# Mutating a nanobody against a Sphingomonas PqqD family protein

The target was a PqqD family protein from an unclassified Sphingomonas, possibly one domain of it.

Target sequence: MTITDDMMISQTGNALSTEIDGEAVLIGLETGRYFGLDSIGTEIWRRIEQPCRLDRLCTDLAEAFEGDPAMITAETRAFLALLVERDLARAA

Starting nanobody, numbered sequentially along the chain: QVQLQESGGGLVQAGGSLRLSCAASGTDDRIERMGWYRQAPGKEREFVATISRDGSTRYADSVKGRFTISRDNAKNTVYLQMNSLKPEDTAVYYCAVRVTTDNTPFLWEIYWGQGTQVTVSS

Predicted structure:
Amino acid sequence: MTITDDMMISQTGNALSTEIDGEAVLIGLETGRYFGLDSIGTEIWRRIEQPCRLDRLCTDLAEAFEGDPAMITAETRAFLALLVERDLARAA
Amino acid sequence: QVQLQESGGGLVQAGGSLRLSCAASGTDDRIERMGWYRQAPGKEREFVATISRDGSTRYADSVKGRFTISRDNAKNTVYLQMNSLKPEDTAVYYCAVRVTTDNTPFLWEIYWGQGTQVTVSS
Repeated sequence: MTITDDMMISQTGNALSTEIDGEAVLIGLETGRYFGLDSIGTEIWRRIEQPCRLDRLCTDLAEAFEGDPAMITAETRAFLALLVERDLARAA
Repeated sequence: QVQLQESGGGLVQAGGSLRLSCAASGTDDRIERMGWYRQAPGKEREFVATISRDGSTRYADSVKGRFTISRDNAKNTVYLQMNSLKPEDTAVYYCAVRVTTDNTPFLWEIYWGQGTQVTVSS
């Protein structure tokens, strides 16, 4: 599924999450698989606890983090697509 | 899938030493980081030590100077040399590895071993 700028992104609730040393660890409830997020991934994960438009999320992240805004946006989209693929996030 | 086999646990007197090993197999996957965590009865799993592919290490304050982590990249094996062991080091020690997933910035898959018991008697 292609994620578009006007879609709302949110956590599915299909994972338990905790933070170890400032980085999130996710456990998929159906699969039992563990995922670790780096500091940027953890921040994105926190920001999608409630539904958020993709374009606004990317704009906010580009303002919050140092780096190339185009690269931040591209990497954020790829990360979110994977979360949706793994049923950790939804796009609607 | 990636499989982890820990070894080297056991019973040792305070002041003694143990060396843990963890071999990763099933691996067309690239292992970015290997580490050790531990869990004492009734407590949450806590960080012990980690080592990246380039050899950079990090240790929990409680084990600095007593524990040394190392890895053999050719064998996908991580080691934990534990010296000057104390009763409070008693726990199940878990090997963990972070495996890169294709085209997935900010996220790794984590595989855990089954754990090896370390018991330090006073």

All structures and outcomes here were predicted by computer, and binding was never measured.

## 1. R98I+I110R

R98I+I110R scored below the starting design. In the binder's CDR3 loop, Arg98 had formed a salt bridge with target Glu23, while Ile110 had rested against target Val25, Tyr34, Phe35 and Gly36. The variant could not be placed reliably. It had removed one charge pair and brought a charge to a largely nonpolar patch, and either might have been responsible.

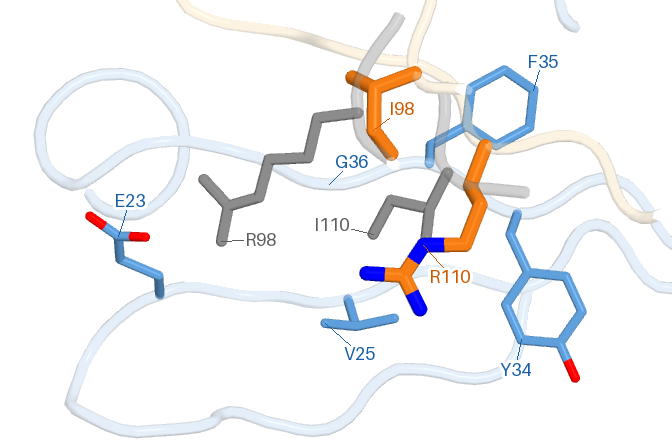
R98I and I110R near target Glu23, Val25 and Tyr34 to Gly36, with old side chains gray, new ones orange and target residues blue. These views use one predicted model apiece and draw its polar contacts as dashes; the description keeps to bonds found in a majority of the models.

## 2. F106Y+L107R+E109A

F106Y+L107R+E109A was expected to bind more weakly than the starting design. Binder Phe106 had nestled among target Asp38, Ile40, Gly41, Ile44, Glu75 and Phe79, and Glu109 had paired with target Arg33. Leu107 had occupied a hydrophobic patch of target Phe35, Leu37, Phe79 and Leu82, plausibly a poor home for arginine. No dependable binding mode emerged to separate the three effects.

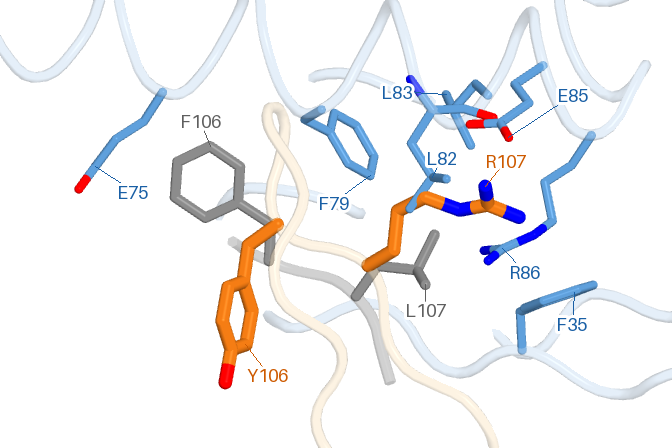
F106Y and L107R, overlaid on the earlier design's pose, near target Phe35, Glu75, Phe79 and Leu82.

## 3. D54G+T104S+F106H

D54G+T104S+F106H scored above the starting design and became the current lead. His106 kept the backbone hydrogen bond to target Asp38 and added a second hydrogen bond to it, while still touching Ile40 and Phe79. That polar pairing may have outweighed its lost contacts with Gly41, Ile44 and Glu75, and binder Pro105's with Glu75.

Ser104 only grazed target Phe79 and Leu82, whereas threonine had leaned on Leu82. Position 54, in CDR2, had no persistent contact before or after. No mutation could be credited alone.

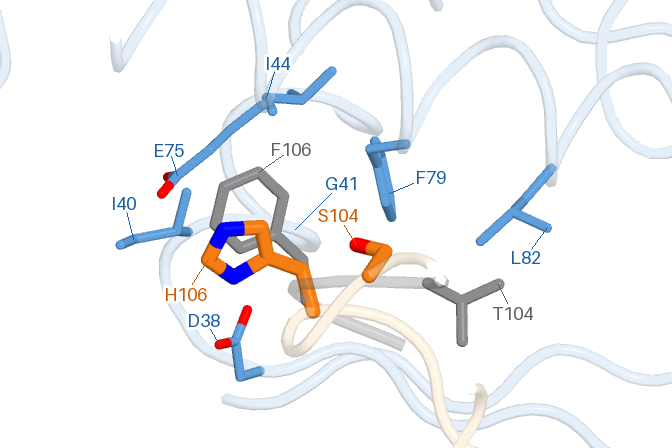
F106H and T104S near target Asp38, Ile40, Phe79 and Leu82.

## 4. T101Q+I110V

With T101Q+I110V, the variant scored level with the current lead and was not kept. Gln101 reached target Leu82 more fully than threonine had, and binder Leu107 gained contact with target Leu83. The shorter Val110 kept the backbone hydrogen bond to target Tyr34 and lay against it, but gave up Val25, Phe35 and Gly36. Gains and losses may have cancelled.

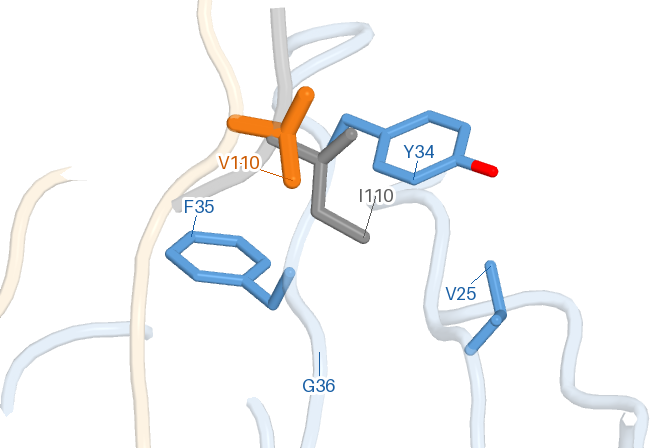
I110V beside target Val25, Tyr34, Phe35 and Gly36.

## 5. N103S+E109G

N103S+E109G scored far below the current lead. Binder Asn103 had touched target Leu82, and Glu109 had contacted target Phe35 besides pairing with Arg33. The variant's placement was uncertain. Glycine at 109 removed the charge and may have loosened a stretch held by backbone hydrogen bonds, although serine's share was unknown.

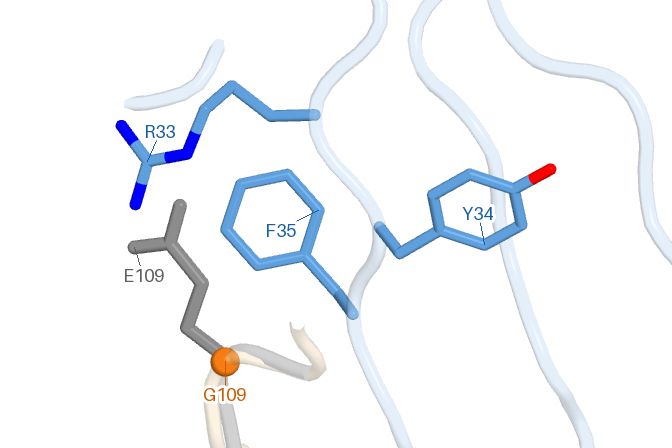
E109G beside target Arg33, Tyr34 and Phe35.

## 6. S104N+H106F

A weaker binder than the current lead was predicted for S104N+H106F, with no reliable docking position. Phenylalanine could not supply histidine's side-chain hydrogen bond to target Asp38. It had been accommodated in the starting design, however, so the larger, polar Asn104 near target Phe79 and Leu82 may also have contributed.

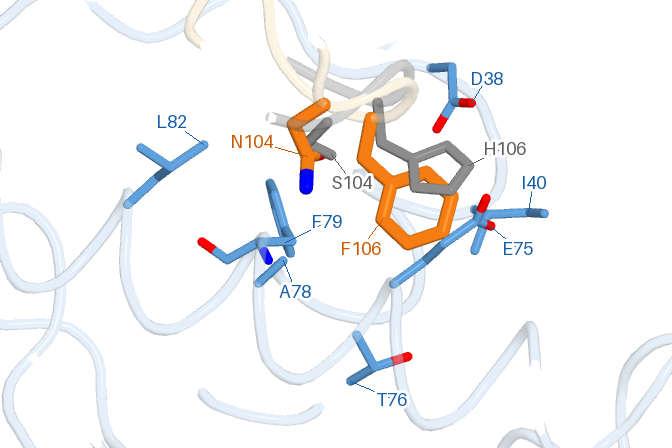
S104N and H106F near target Asp38, Ile40, Phe79 and Leu82.

## 7. R58N+I110R

The R58N+I110R variant scored below the current lead. In CDR2, Asn58 lost arginine's salt bridge to target Asp21. Arg110 retained the backbone hydrogen bond to target Tyr34 but none of isoleucine's contacts with Val25, Phe35 and Gly36. The main chain could thus still pair, while the charged side chain appeared ill suited to that surface.

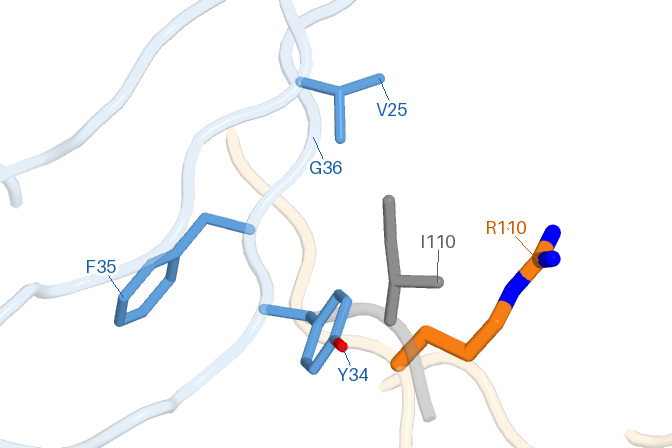
I110R beside target Val25, Tyr34, Phe35 and Gly36.

## 8. R98K+P105A+H106F

R98K+P105A+H106F was expected to be a weaker binder than the current lead. Lys98 preserved the salt bridge to target Glu23, and Ala105 brushed target Asp38 as proline had. Phe106 recovered contacts with target Gly41, Ile44 and Glu75 but lost the extra hydrogen bond to Asp38. This again suggested that polar pairing mattered more than bulk at 106, though losing proline's rigidity could also have hurt.

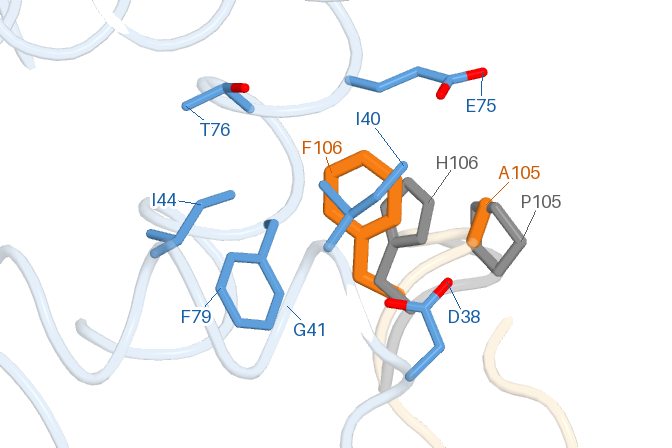
P105A and H106F near target Asp38, Ile40, Glu75 and Phe79.

## 9. W108F+I110Y

W108F+I110Y scored about the same as the current lead, which stayed in place. Both positions kept their backbone hydrogen bonds, 108 to target Gly36 and 110 to target Tyr34. Phe108 added contact with target Asp38 and Tyr110 with Tyr34, while binder Leu107 lost target Leu37. These aromatic rings seemed compatible with the target's strand, without a net benefit.

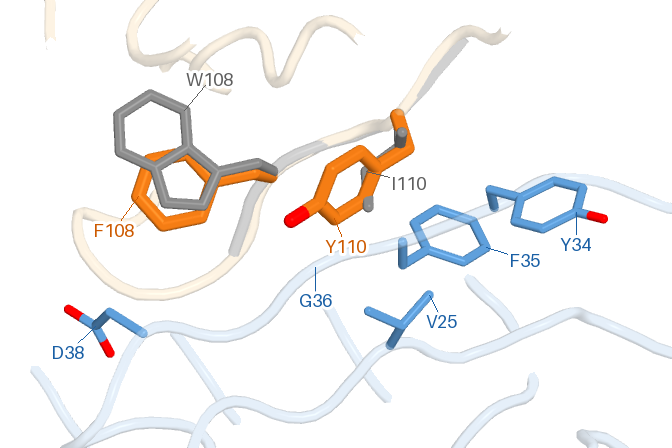
W108F and I110Y along target Val25, Tyr34, Phe35, Gly36 and Asp38.

## 10. S104P+E109D

S104P+E109D came out below the current lead, and its orientation on the target was unresolved. Proline, replacing a serine that lightly touched target Phe79 and Leu82, may have constrained the loop unfavorably. Aspartate kept the charge that had paired with target Arg33 but shortened its reach. This variant could not distinguish the two effects.

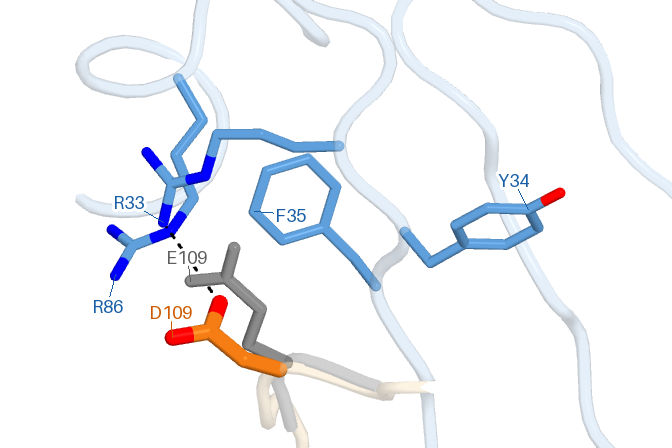
E109D near target Arg33, Tyr34, Phe35 and Arg86.

## 11. R58E+N103D

Predicted binding was essentially unchanged by R58E+N103D, and neither mutation was carried forward. Asp103 touched target Leu82 as asparagine had, while Glu58 lost the salt bridge to target Asp21. That bridge therefore looked dispensable, unless Asp103 compensated, which pointed toward Arg110 as the likelier problem in variant 7.

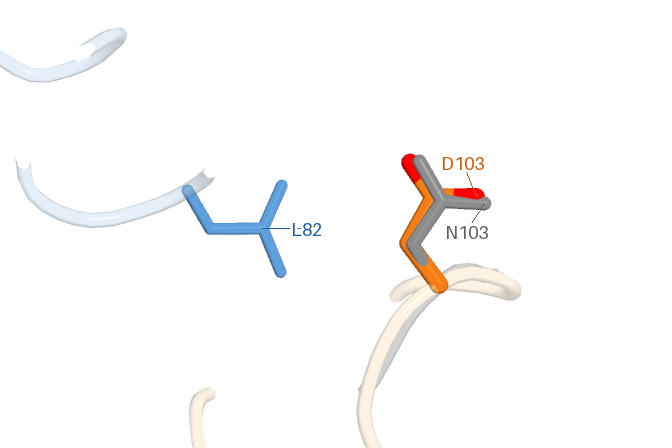
N103D beside target Leu82.

## 12. H106S+L107Q+I110W

H106S+L107Q+I110W was expected to be a much weaker binder than the current lead. Serine shrank the side chain facing target Asp38, Ile40 and Phe79, glutamine brought polarity to Leu107's hydrophobic site, and tryptophan added bulk near target Val25. With three central positions altered and no trustworthy complex, the cause could not be narrowed down.

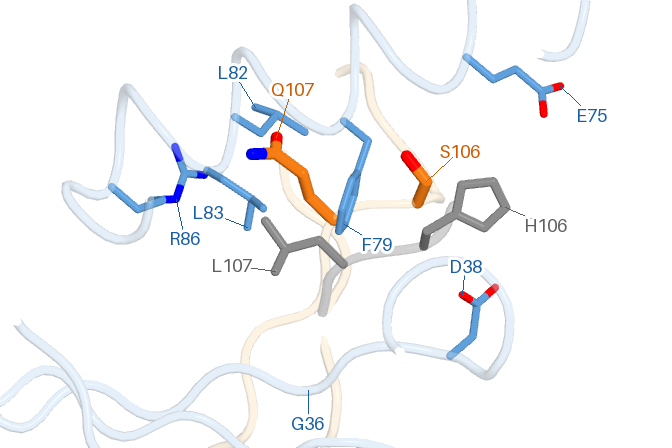
H106S and L107Q, overlaid on the earlier design's pose, near target Asp38, Phe79 and Leu82.

## 13. N103Y+H106L+I110Y

The score for N103Y+H106L+I110Y fell far below that of the current lead, and the binding mode was uncertain. Tyr110 had been tolerated in variant 9, so suspicion fell on the other two mutations. Leu106 had no side-chain group to hydrogen-bond with target Asp38, and Tyr103 may have crowded the helix carrying target Leu82.

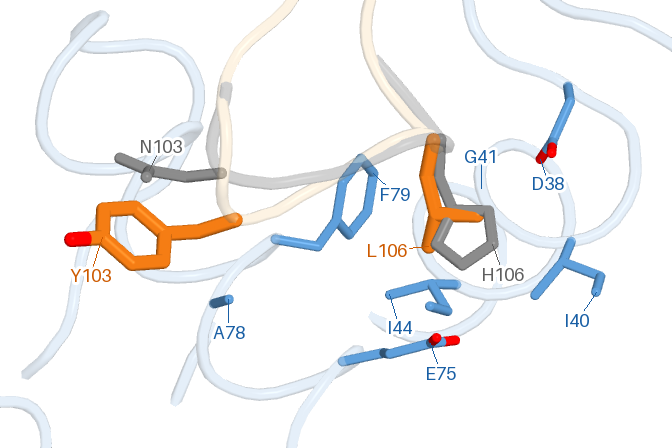
N103Y and H106L near target Asp38, Ile40, Ala78 and Phe79.

## 14. N103G+W108F

N103G+W108F scored far above the current lead and replaced it. Gly103 only skimmed target Ala78 and Leu82. Phe108 kept the backbone hydrogen bond and contact with target Gly36, and added Leu37 and Asp38. Binder Leu107 traded target Leu37 for Leu83, and the binder's own Arg33, in CDR1, gained a salt bridge to target Glu23.

Since W108F had brought no net gain in variant 9, glycine may have let the loop settle better, alone or together with phenylalanine. Neither was tested singly.

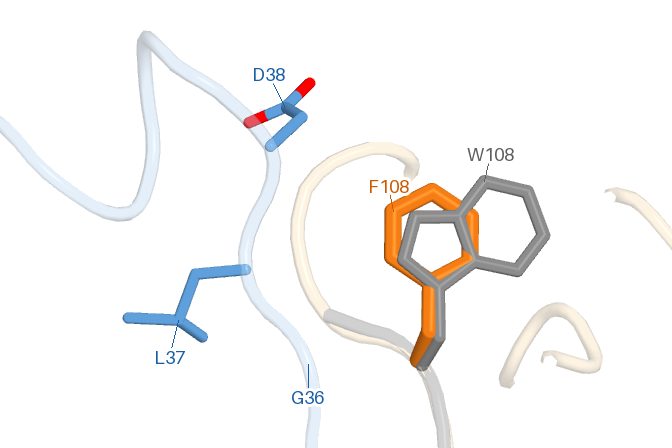
W108F beside target Gly36, Leu37 and Asp38.

## 15. E109F+I110W

Much weaker binding than the current lead's was expected for E109F+I110W, which had no credible position on the target. Phe109 could not replace glutamate's salt bridge to target Arg33, and Trp110 may have been too large for isoleucine's site over target Val25 and Tyr34 to Gly36. Every variant that removed the acid at 109 or put tryptophan at 110 had fared poorly, though always alongside other mutations.

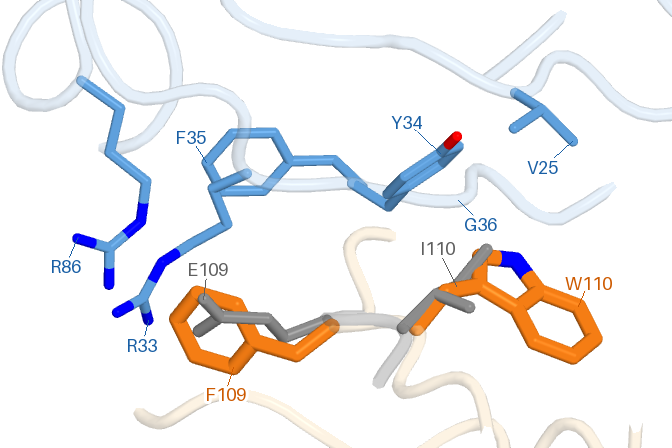
E109F and I110W near target Val25, Arg33, Tyr34 and Phe35.

## 16. T101V+E109D

T101V+E109D scored above the current lead and was kept. Asp109 maintained the salt bridge to target Arg33, which made Pro104 the more probable culprit in variant 10. Val101 lightly touched target Leu82, as threonine had, and also Arg86. These small contact changes did not clearly explain the gain.

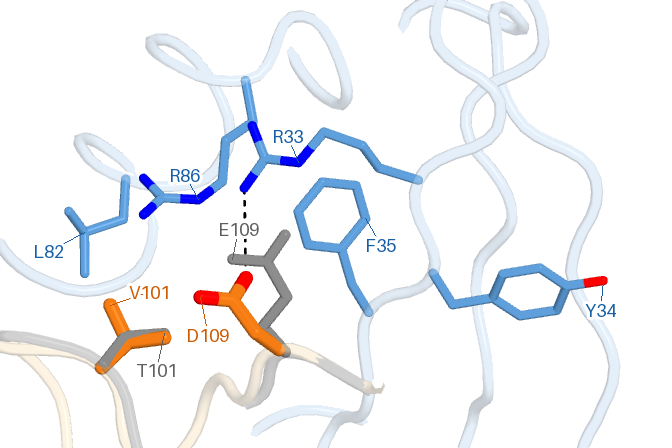
T101V and E109D near target Arg33, Phe35, Leu82 and Arg86.

## The final design and what the target wants

The best design, D54G+T101V+N103G+T104S+F106H+W108F+E109D, scored far above the start and had a confidently predicted interface.

Final sequence: QVQLQESGGGLVQAGGSLRLSCAASGTDDRIERMGWYRQAPGKEREFVATISRGGSTRYADSVKGRFTISRDNAKNTVYLQMNSLKPEDTAVYYCAVRVTVDGSPHLFDIYWGQGTQVTVSS

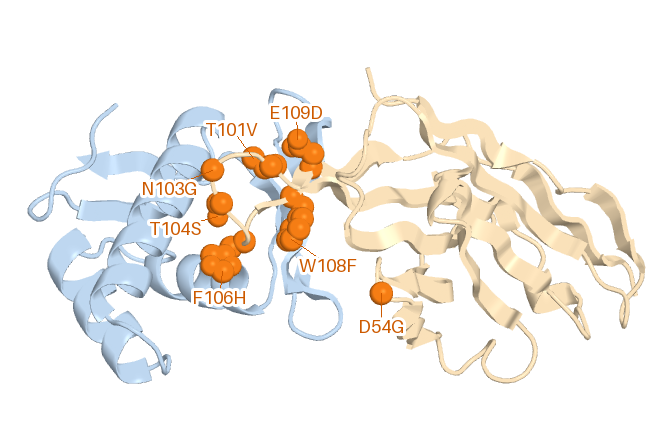
The final complex, with the target pale blue, the binder pale orange and the mutated side chains as orange spheres.

The predictions favored an interface carried by binder residues 106 to 110, with backbone hydrogen bonds from 106, 108 and 110 to target Asp38, Gly36 and Tyr34. Histidine was preferred at 106, where it finally hydrogen-bonded to both Asp38 and Glu75. Leucine at 107 covered target Phe35, Phe79 and Leu82, phenylalanine suited 108, and an acid at 109 paired with target Arg33. Isoleucine served at 110, with valine and tyrosine apparently tolerated.

Around this core, the best designs had small residues at 103 and 104, glycine and serine. Binder Arg33 and Arg98 supplied positive charge opposite target Glu23, while Arg58's bridge to target Asp21 seemed less important.

The predictions disfavored variants with a polar or charged residue at 107, no acid at 109, arginine or tryptophan at 110, proline or asparagine at 104, or a replacement for His106. Because mutations always came in groups, each of these preferences remained an inference.